Side-chain changes in a nanobody against an archaeal TusA family protein

The target was an archaeal sulfurtransferase of the TusA family.

Target sequence: MADEELDVKGLTCPGPLVETRKKLKRMEVGATLLIRGDHAPSKKEVPETLAELGHEVISVTEDAGAWEVVVKKKV

Starting nanobody, numbered sequentially along its chain: QVQLQESGGGLVQPGGSLRLSCAASGSIGKLYVRGWYRQAPGKQREPVAISFSVERVTYAEPVKGRFTISRDNAQNKVYLQMNSLKPEDTAVYYCWLFDLDLVELSWGQGTQVTVSS

In silico complex, binder last:
């Protein structure tokens, strides 16, 4: 159960990453965010970019053409 | 803010090549994503190529194997090498930059690419 949720279905790159960064900027360090999207390249690129920024990627899953990423804000 | 300026567009025959360039100026953070979108007449903008880092790049399916994105971080430029061009590649090509530190997305003005006999 994540502390916050963000739905980025329907967005293509860089939209999912843009919205994720905006959301994370407003969250407290230590909080978790569930990100839901359906743009296939973003499934890999969003969590990899968030890890480069210093956040903790908890899970990356896919179901029926949609993906979910759970990340914990660390910085 | 970052300002972006595209160059390198033009008219080319099918099978030809073009190299697009996009220069960035202004205040740029250390971490940023660069990419190219295109918009054909009567269609929505669509992604073409994205450089998440020097080594992490992604291409739209219609351009895989024909287009190559690269970046020169020292000169603040991103390039799109377009080979084996087809009439369906005709569009206005826009570069963009997402500053991960400032959380700011910037777009260029666009450069026209026309592929026709």
């Amino acid at each position: 159960m994540a502390d916050e949720e963000l739905d980025v279905k329907g967005l293509t790159c860089p939209g999912p990453l843009v919205e994720t960064r905006k959301k994370l900027k407003r969250m407290e360090v230590g909080a978790t965010l569930l990100i839901r999207g359906d743009h296939a390249p973003s499934k890999k690129e969003v969590p990899e970019t968030l890890a480069e920024l210093g956040h903790e990627v908890i899970s990356v899953t896919e179901d029926a053409g949609a993906w979910e990423v759970v990340v914990k804000k660390k910085v | 803010q970052v300002q972006l300026q595209e160059s390198g567009g033009g008219l080319v025959q099918p099978g030809g090549s073009l190299r697009l360039s996009c220069a960035a100026s202004g205040s740029i953070g250390k971490l940023y994503v660069r990419g190219w979108y295109r918009q054909a007449p009567g269609k929505q903008r669509e992604p073409v190529a994205i450089s998440f880092s020097v080594e992490r790049v992604t291409y739209a399916e219609p351009v895989k194997g024909r287009f190559t994105i690269s970046r020169d971080n020292a000169q603040n430029k991103v390039y799109l090498q377009m080979n084996s061009l087809k009439p369906e590649d005709t569009a206005v090509y826009y570069c963009w930059l997402f500053d991960l530190d400032l959380v700011e997305l910037s777009w260029g003005q666009g450069t026209q690419v026309t592929v026709s006999s």

All structures and all effects on binding were computed, and none was measured.

The first mutant carried p.Thr58Phe/p.Phe98Leu. The binder's Thr58, in CDR2, had touched target Pro41 and hydrogen-bonded to Glu45, while its Phe98, in CDR3, had rested against target Leu17, Val18 and Arg21. In the model, the pair appeared to leave the nanobody worse at binding. Phe58 kept the Pro41 contact without the hydrogen bond, and Leu98 fell short of Arg21. Either loss could have mattered, and the starting sequence remained the working design.

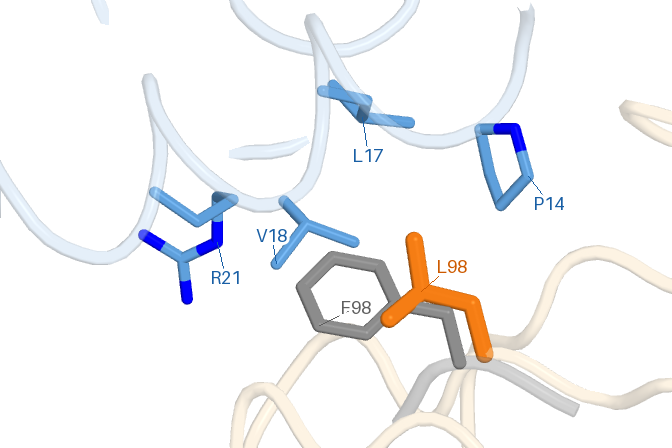
The p.Phe98Leu change beside target Pro14, Leu17, Val18 and Arg21, with the old side chain gray, the new one orange and target residues blue. In every panel, a dashed line is a polar contact in that particular model; a bond that most other predictions lack is treated as absent in the text.

The next mutant took p.Phe98Leu alone, replacing the ring that lay on target Leu17, Val18 and Arg21. It was predicted to bind less avidly than the working design. Leucine again missed Arg21, and framework contacts with target Thr12 and Cys13 thinned. The broad, nonpolar ring probably covered this helix better than a branched chain could.

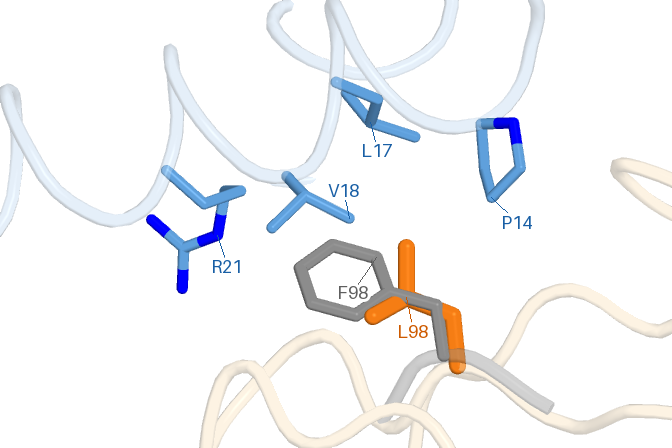
The p.Phe98Leu change with target Pro14, Leu17, Val18 and Arg21.

The change p.Phe98Pro put proline in place of the same helix-facing ring. It was computed to be highly detrimental to binding relative to the working design. No reliable bound arrangement emerged, so new contacts could not be assigned. Proline offers little surface and restricts the backbone, and either property may have been responsible.

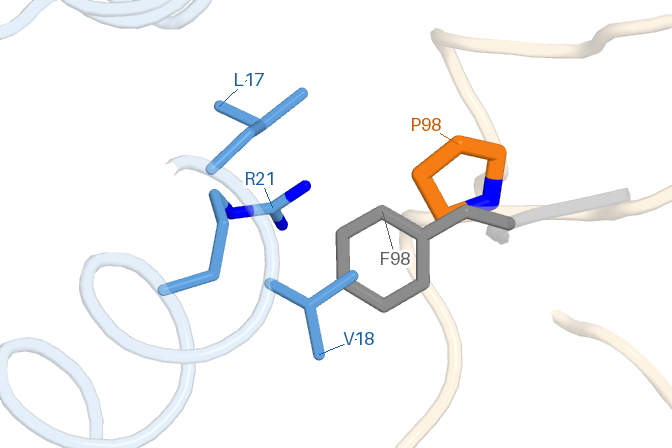
The p.Phe98Pro change with target Leu17, Val18 and Arg21.

In p.Phe52Met/p.Phe98Leu, the binder exchanged both that ring and the CDR2 ring lying against target Glu45. Its modelled binding was far weaker than that of the working design, and it could not be placed on the target with confidence. Since Leu98 alone had cost less, Met52 probably added to the damage in this combination.

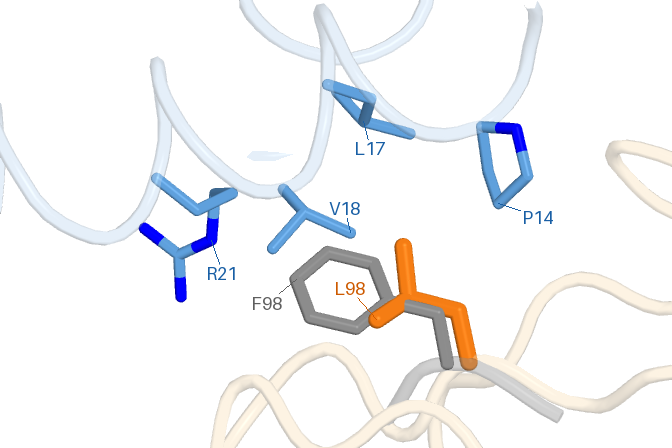
The p.Phe98Leu change of the double mutant, with target Pro14, Leu17, Val18 and Arg21.

The change p.Trp96Met replaced a CDR3 tryptophan that sat against target Pro14. The prediction left the binder about as potent as the working design, and the change was not kept. Methionine still met Pro14, although some framework contacts with target Thr12 and Cys13 disappeared. A flexible hydrophobic chain seemed an adequate substitute here.

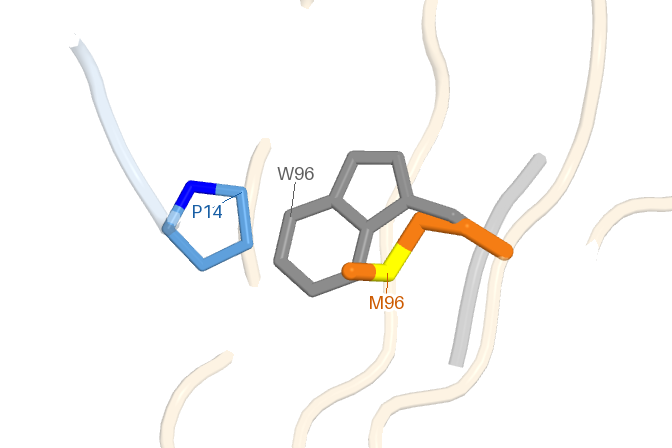
The p.Trp96Met change with target Pro14.

With p.Phe98Ala, the side chain spanning target Leu17, Val18 and Arg21 was cut to a methyl group. In the model, this appeared to make the nanobody much worse at binding than the working design. No dependable complex was obtained. Because alanine lacks proline's backbone constraint, loss of the ring seemed sufficient to unsettle the interface.

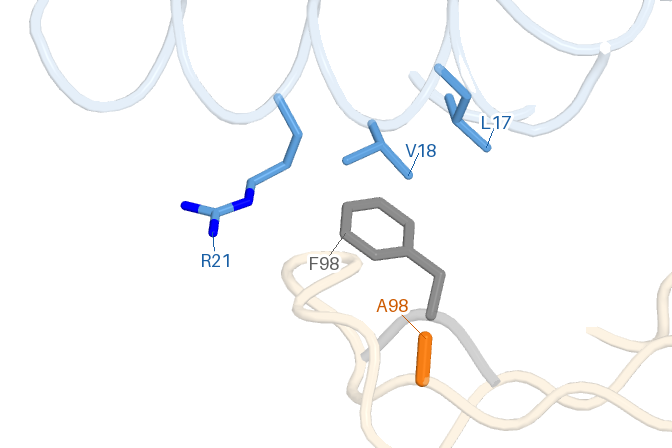
The p.Phe98Ala change with target Leu17, Val18 and Arg21.

In CDR1, p.Leu31Lys replaced a leucine that only grazed target Leu53. The mutant was expected to bind more avidly than the working design. Lys31 formed a hydrogen bond to the backbone of target Glu52, suggesting that a long chain ending in a charged donor suited this acidic stretch of helix. The mutant became the working design.

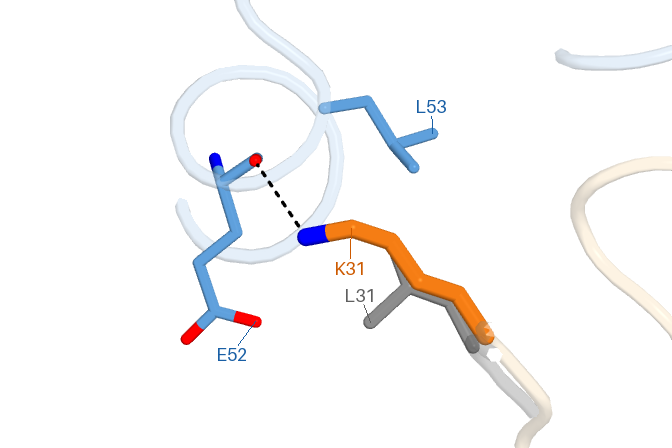
The p.Leu31Lys change with target Glu52 and Leu53.

Next came p.Thr58Val/p.Val103Gln. The binder's Thr58 had contacted target Pro41 and hydrogen-bonded to Glu45, and its Val103, in CDR3, had leaned on target Arg21 and Lys22. The pair was predicted to be strongly detrimental to binding. Val58 touched Pro41 and Glu45 but had no hydroxyl to donate, Gln103 kept only Arg21, and the binder's Leu100 parted from target Leu17. Both polar and nonpolar losses may have contributed, and the two changes could not be separated.

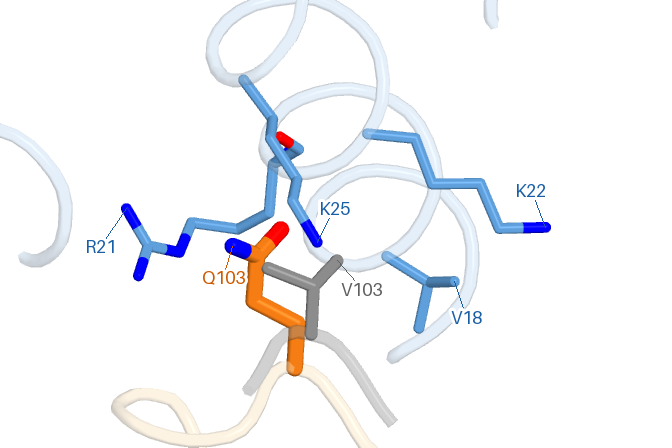
The p.Val103Gln change with target Val18, Arg21, Lys22 and Lys25.

The CDR3 mutant p.Asp101Ile/p.Leu102Arg altered residues that had merely brushed target Arg21 and Lys25, respectively. Its computed binding was stronger than that of the working design, and both changes were carried forward. Ile101 lay at the edge of contact with target Arg21 and Leu53, as did Arg102 with Lys25. These slight contacts did not explain the gain, nor did this mutant show which change produced it.

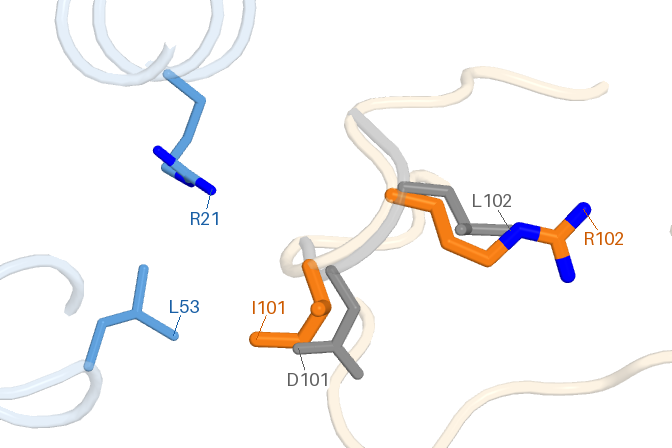
The p.Asp101Ile/p.Leu102Arg changes with target Arg21 and Leu53.

The change p.Phe52Tyr added a hydroxyl to the CDR2 ring, which now lay against target Leu17 and Glu45. It was predicted to leave the binder roughly as potent as the working design, and was not adopted. Tyrosine kept the same partners, so the ring probably did the work while the hydroxyl was simply tolerated.

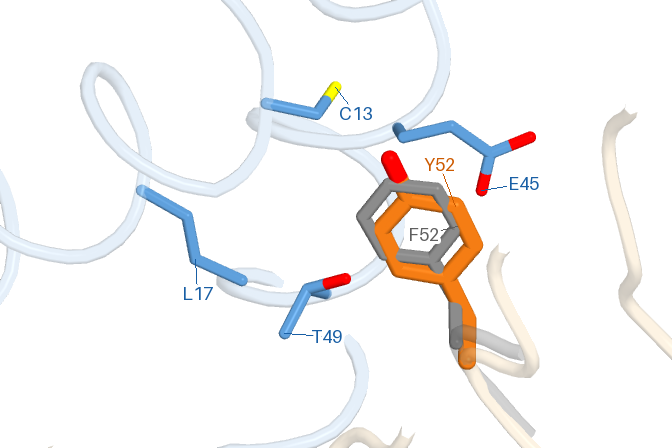
The p.Phe52Tyr change with target Cys13, Leu17, Glu45 and Thr49.

The change p.Val103Ala shortened the CDR3 side chain resting on target Arg21 and Lys22. In the model, the nanobody appeared worse at binding. Alanine still reached both residues, and the binder's Ile101 even gained a backbone hydrogen bond to Arg21. The contacts alone therefore gave no explanation, though valine may have covered the hydrocarbon stems of these basic residues more fully.

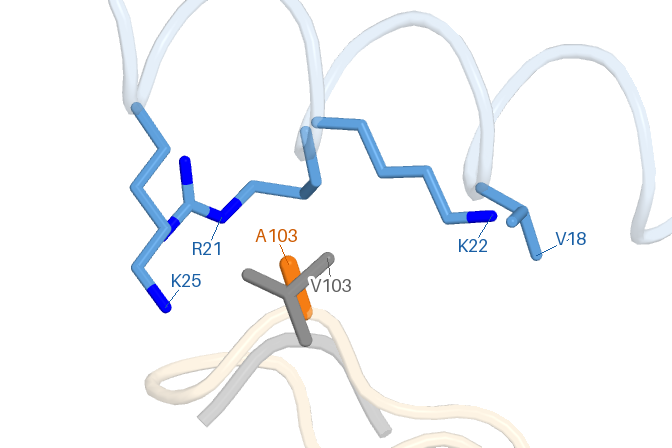
The p.Val103Ala change with target Val18, Arg21, Lys22 and Lys25.

The combination p.Phe52Tyr/p.Val103Ala altered both the ring on target Leu17 and Glu45 and the valine on target Arg21 and Lys22. This binder was expected to bind less avidly than the working design. Both positions kept their partners, and the Ile101 backbone bond reappeared. Judging from the single mutants, Ala103 was the likely cause, and Tyr52 did not rescue it.

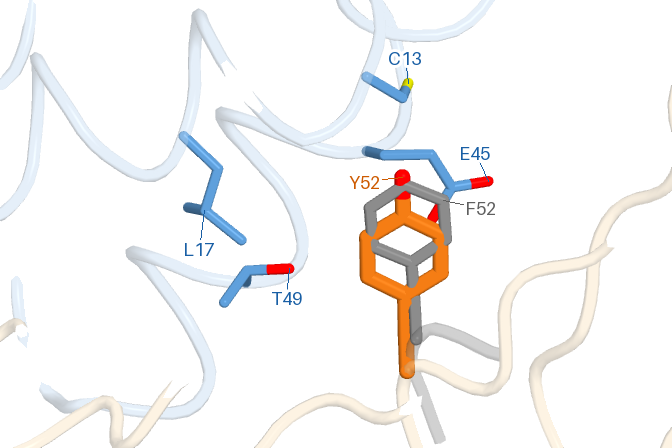
The p.Phe52Tyr change of the double mutant, with target Cys13, Leu17, Glu45 and Thr49.

With p.Phe98Tyr, a hydroxyl was added to the CDR3 ring on target Leu17, Val18 and Arg21. The change was computed to be severely detrimental relative to the working design. Tyrosine touched the same residues, so lost contacts were not the explanation. Its hydroxyl may have been crowded, or shielded from water without a bonding partner, a penalty apparently absent at binder position 52.

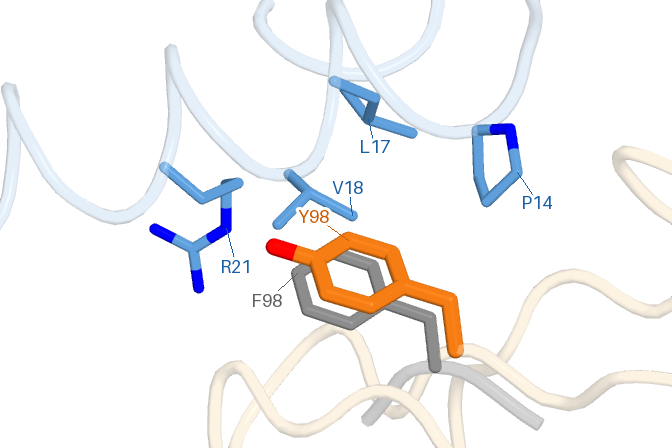
The p.Phe98Tyr change with target Pro14, Leu17, Val18 and Arg21.

The change p.Leu105Gly removed a CDR3 side chain that had touched target Pro14 in the starting complex but no longer made a consistent contact. Modelled binding was stronger than that of the working design, and the change was retained. Glycine made no lasting contact either. Elsewhere, the binder's Pro47 and Ile50 settled on target Pro14 and its Lys31 on target Leu53, while its Tyr37 gave up hydrogen bonds to target Thr12 and the Cys13 backbone. The benefit was probably indirect, with less bulk or a freer backbone letting the nanobody sit differently.

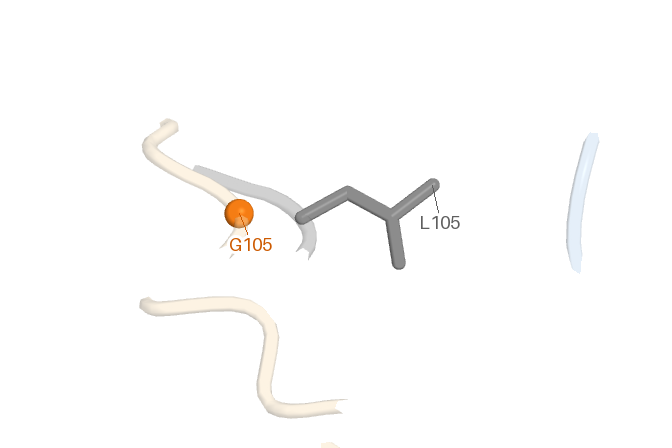
The p.Leu105Gly change, with no target residue near enough to be drawn.

In CDR2, p.Arg56Leu replaced an arginine that formed salt bridges with target Glu45, Glu48 and Glu52 and a hydrogen bond with Thr49. The binder was predicted to be about as potent as the working design, which kept its arginine. Leu56 lay against target Lys44, Glu45 and Glu48, and the binder's Thr58 regained its Pro41 contact and Glu45 hydrogen bond. These may have compensated, and exposed salt bridges often yield little because their charges must shed water to pair.

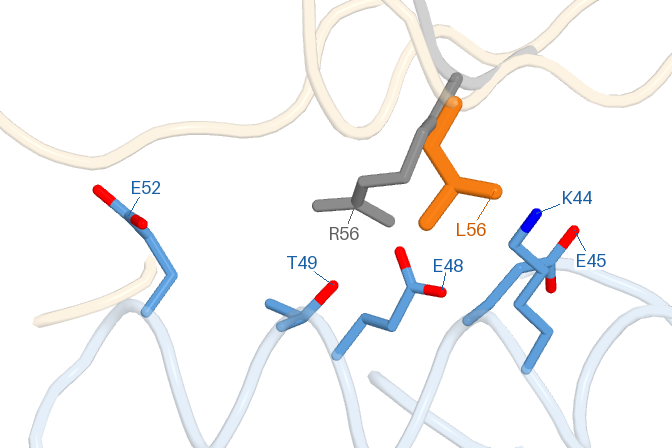
The p.Arg56Leu change with target Lys44, Glu45, Glu48, Thr49 and Glu52.

The change p.Ile101Asp restored the original aspartate where isoleucine skimmed target Arg21 and Leu53. In the model, this appeared to leave the nanobody worse at binding, so Ile101 stayed. Aspartate made the same marginal contacts, which left the cause unclear. The reversal nevertheless suggested that Ile101 had contributed to the earlier gain, perhaps because a nonpolar group was easier to accommodate near target Leu53.

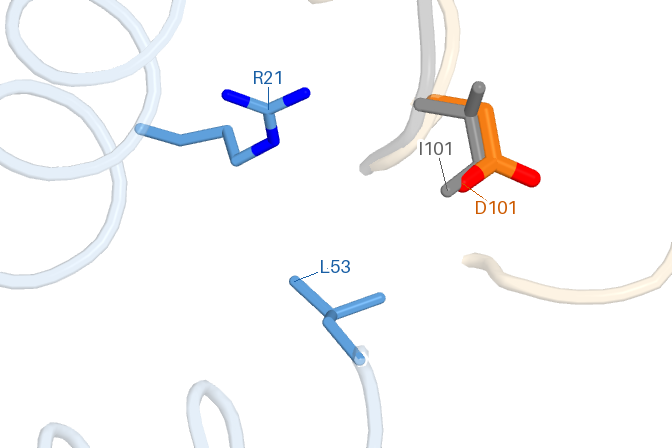
The p.Ile101Asp change with target Arg21 and Leu53.

The change p.Ile50Tyr enlarged a CDR2 residue that rested on target Pro14. The mutant was predicted to bind less avidly than the working design. Tyrosine reached target Cys13 as well as Pro14, but the binder's Arg56 no longer lay closely against target Glu48. The larger ring may have fitted poorly beside the target loop despite touching more of it.

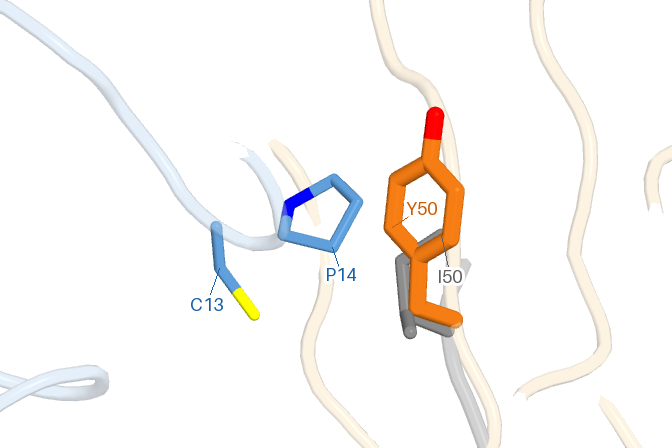
The p.Ile50Tyr change with target Cys13 and Pro14.

The mutant p.Phe98Gln/p.Leu100Arg made two CDR3 positions polar. Phe98 by now lay on target Val18, while Leu100 nestled among target Leu17, Thr49 and Leu53 and made a backbone hydrogen bond to Arg21. The pair was computed to be highly detrimental to binding, and no trustworthy bound structure was found. Polar groups probably suited this largely hydrophobic surface poorly, especially a positive charge near target Arg21, but neither change was tested alone.

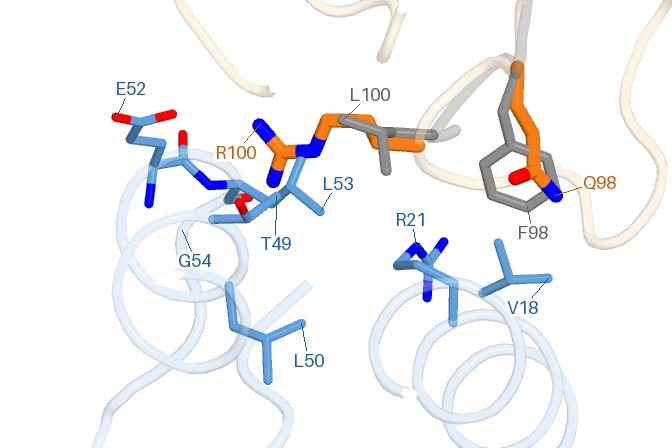
The p.Phe98Gln/p.Leu100Arg mutant laid onto the earlier design's pose, with target Val18, Arg21, Thr49, Leu50, Glu52, Leu53 and Gly54.

The change p.Phe98Leu was then made in the current background, where the ring's partner was target Val18. Predicted binding was far weaker than that of the working design. Leucine scarcely reached Val18, and new contacts from the binder's Ile50 to target Cys13 and from its Thr58 to target Pro41 did not compensate. The ring's size and shape apparently still mattered, even though its contacts had narrowed.

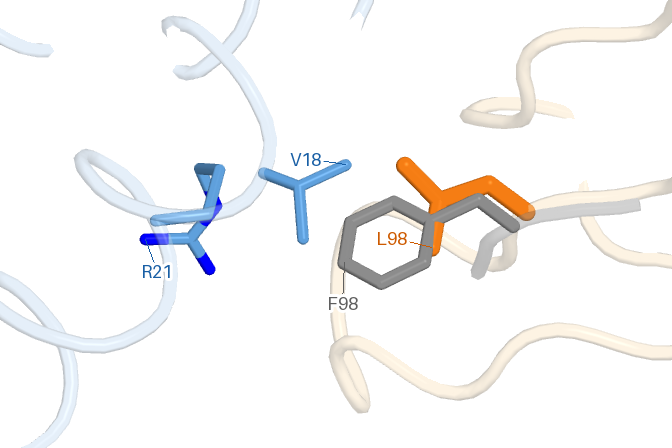
The p.Phe98Leu change with target Val18 and Arg21.

The best design overall carried p.Leu31Lys/p.Asp101Ile/p.Leu102Arg/p.Leu105Gly. It was predicted to bind far better than the starting nanobody, through a confidently modelled interface.

Final sequence: QVQLQESGGGLVQPGGSLRLSCAASGSIGKKYVRGWYRQAPGKQREPVAISFSVERVTYAEPVKGRFTISRDNAQNKVYLQMNSLKPEDTAVYYCWLFDLIRVEGSWGQGTQVTVSS

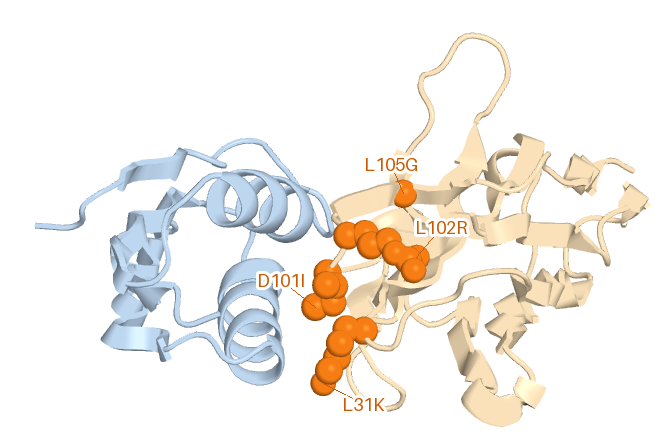
The final complex, with the target pale blue, the binder pale orange and side chains that differ from the start as orange spheres.

Taken together, the predictions favored a binder that laid nonpolar side chains on the target's helices around Leu17, Val18 and Leu53 and on its loop at Pro14. Their clearest preference was phenylalanine at binder position 98, where leucine, alanine, proline and even tyrosine all fared worse. Nearby, the binder's Leu100 lay between the helices, and its Val103 served better than alanine against target Arg21 and Lys22. The binder's Tyr37, Pro47, Ile50, Phe52 and Trp96 surrounded target Pro14, with tyrosine tolerated at 52 and methionine at 96.

Around this core, the predictions favored lysine at binder position 31, isoleucine over aspartate at 101 and glycine over leucine at 105, while the separate value of Arg102 remained unknown. Position 56 accepted arginine or leucine against the target's glutamates. The changes to avoid, on these predictions, were a smaller or more polar residue at 98, alanine at 103, tyrosine at 50, and the pairs p.Thr58Val/p.Val103Gln and p.Phe98Gln/p.Leu100Arg.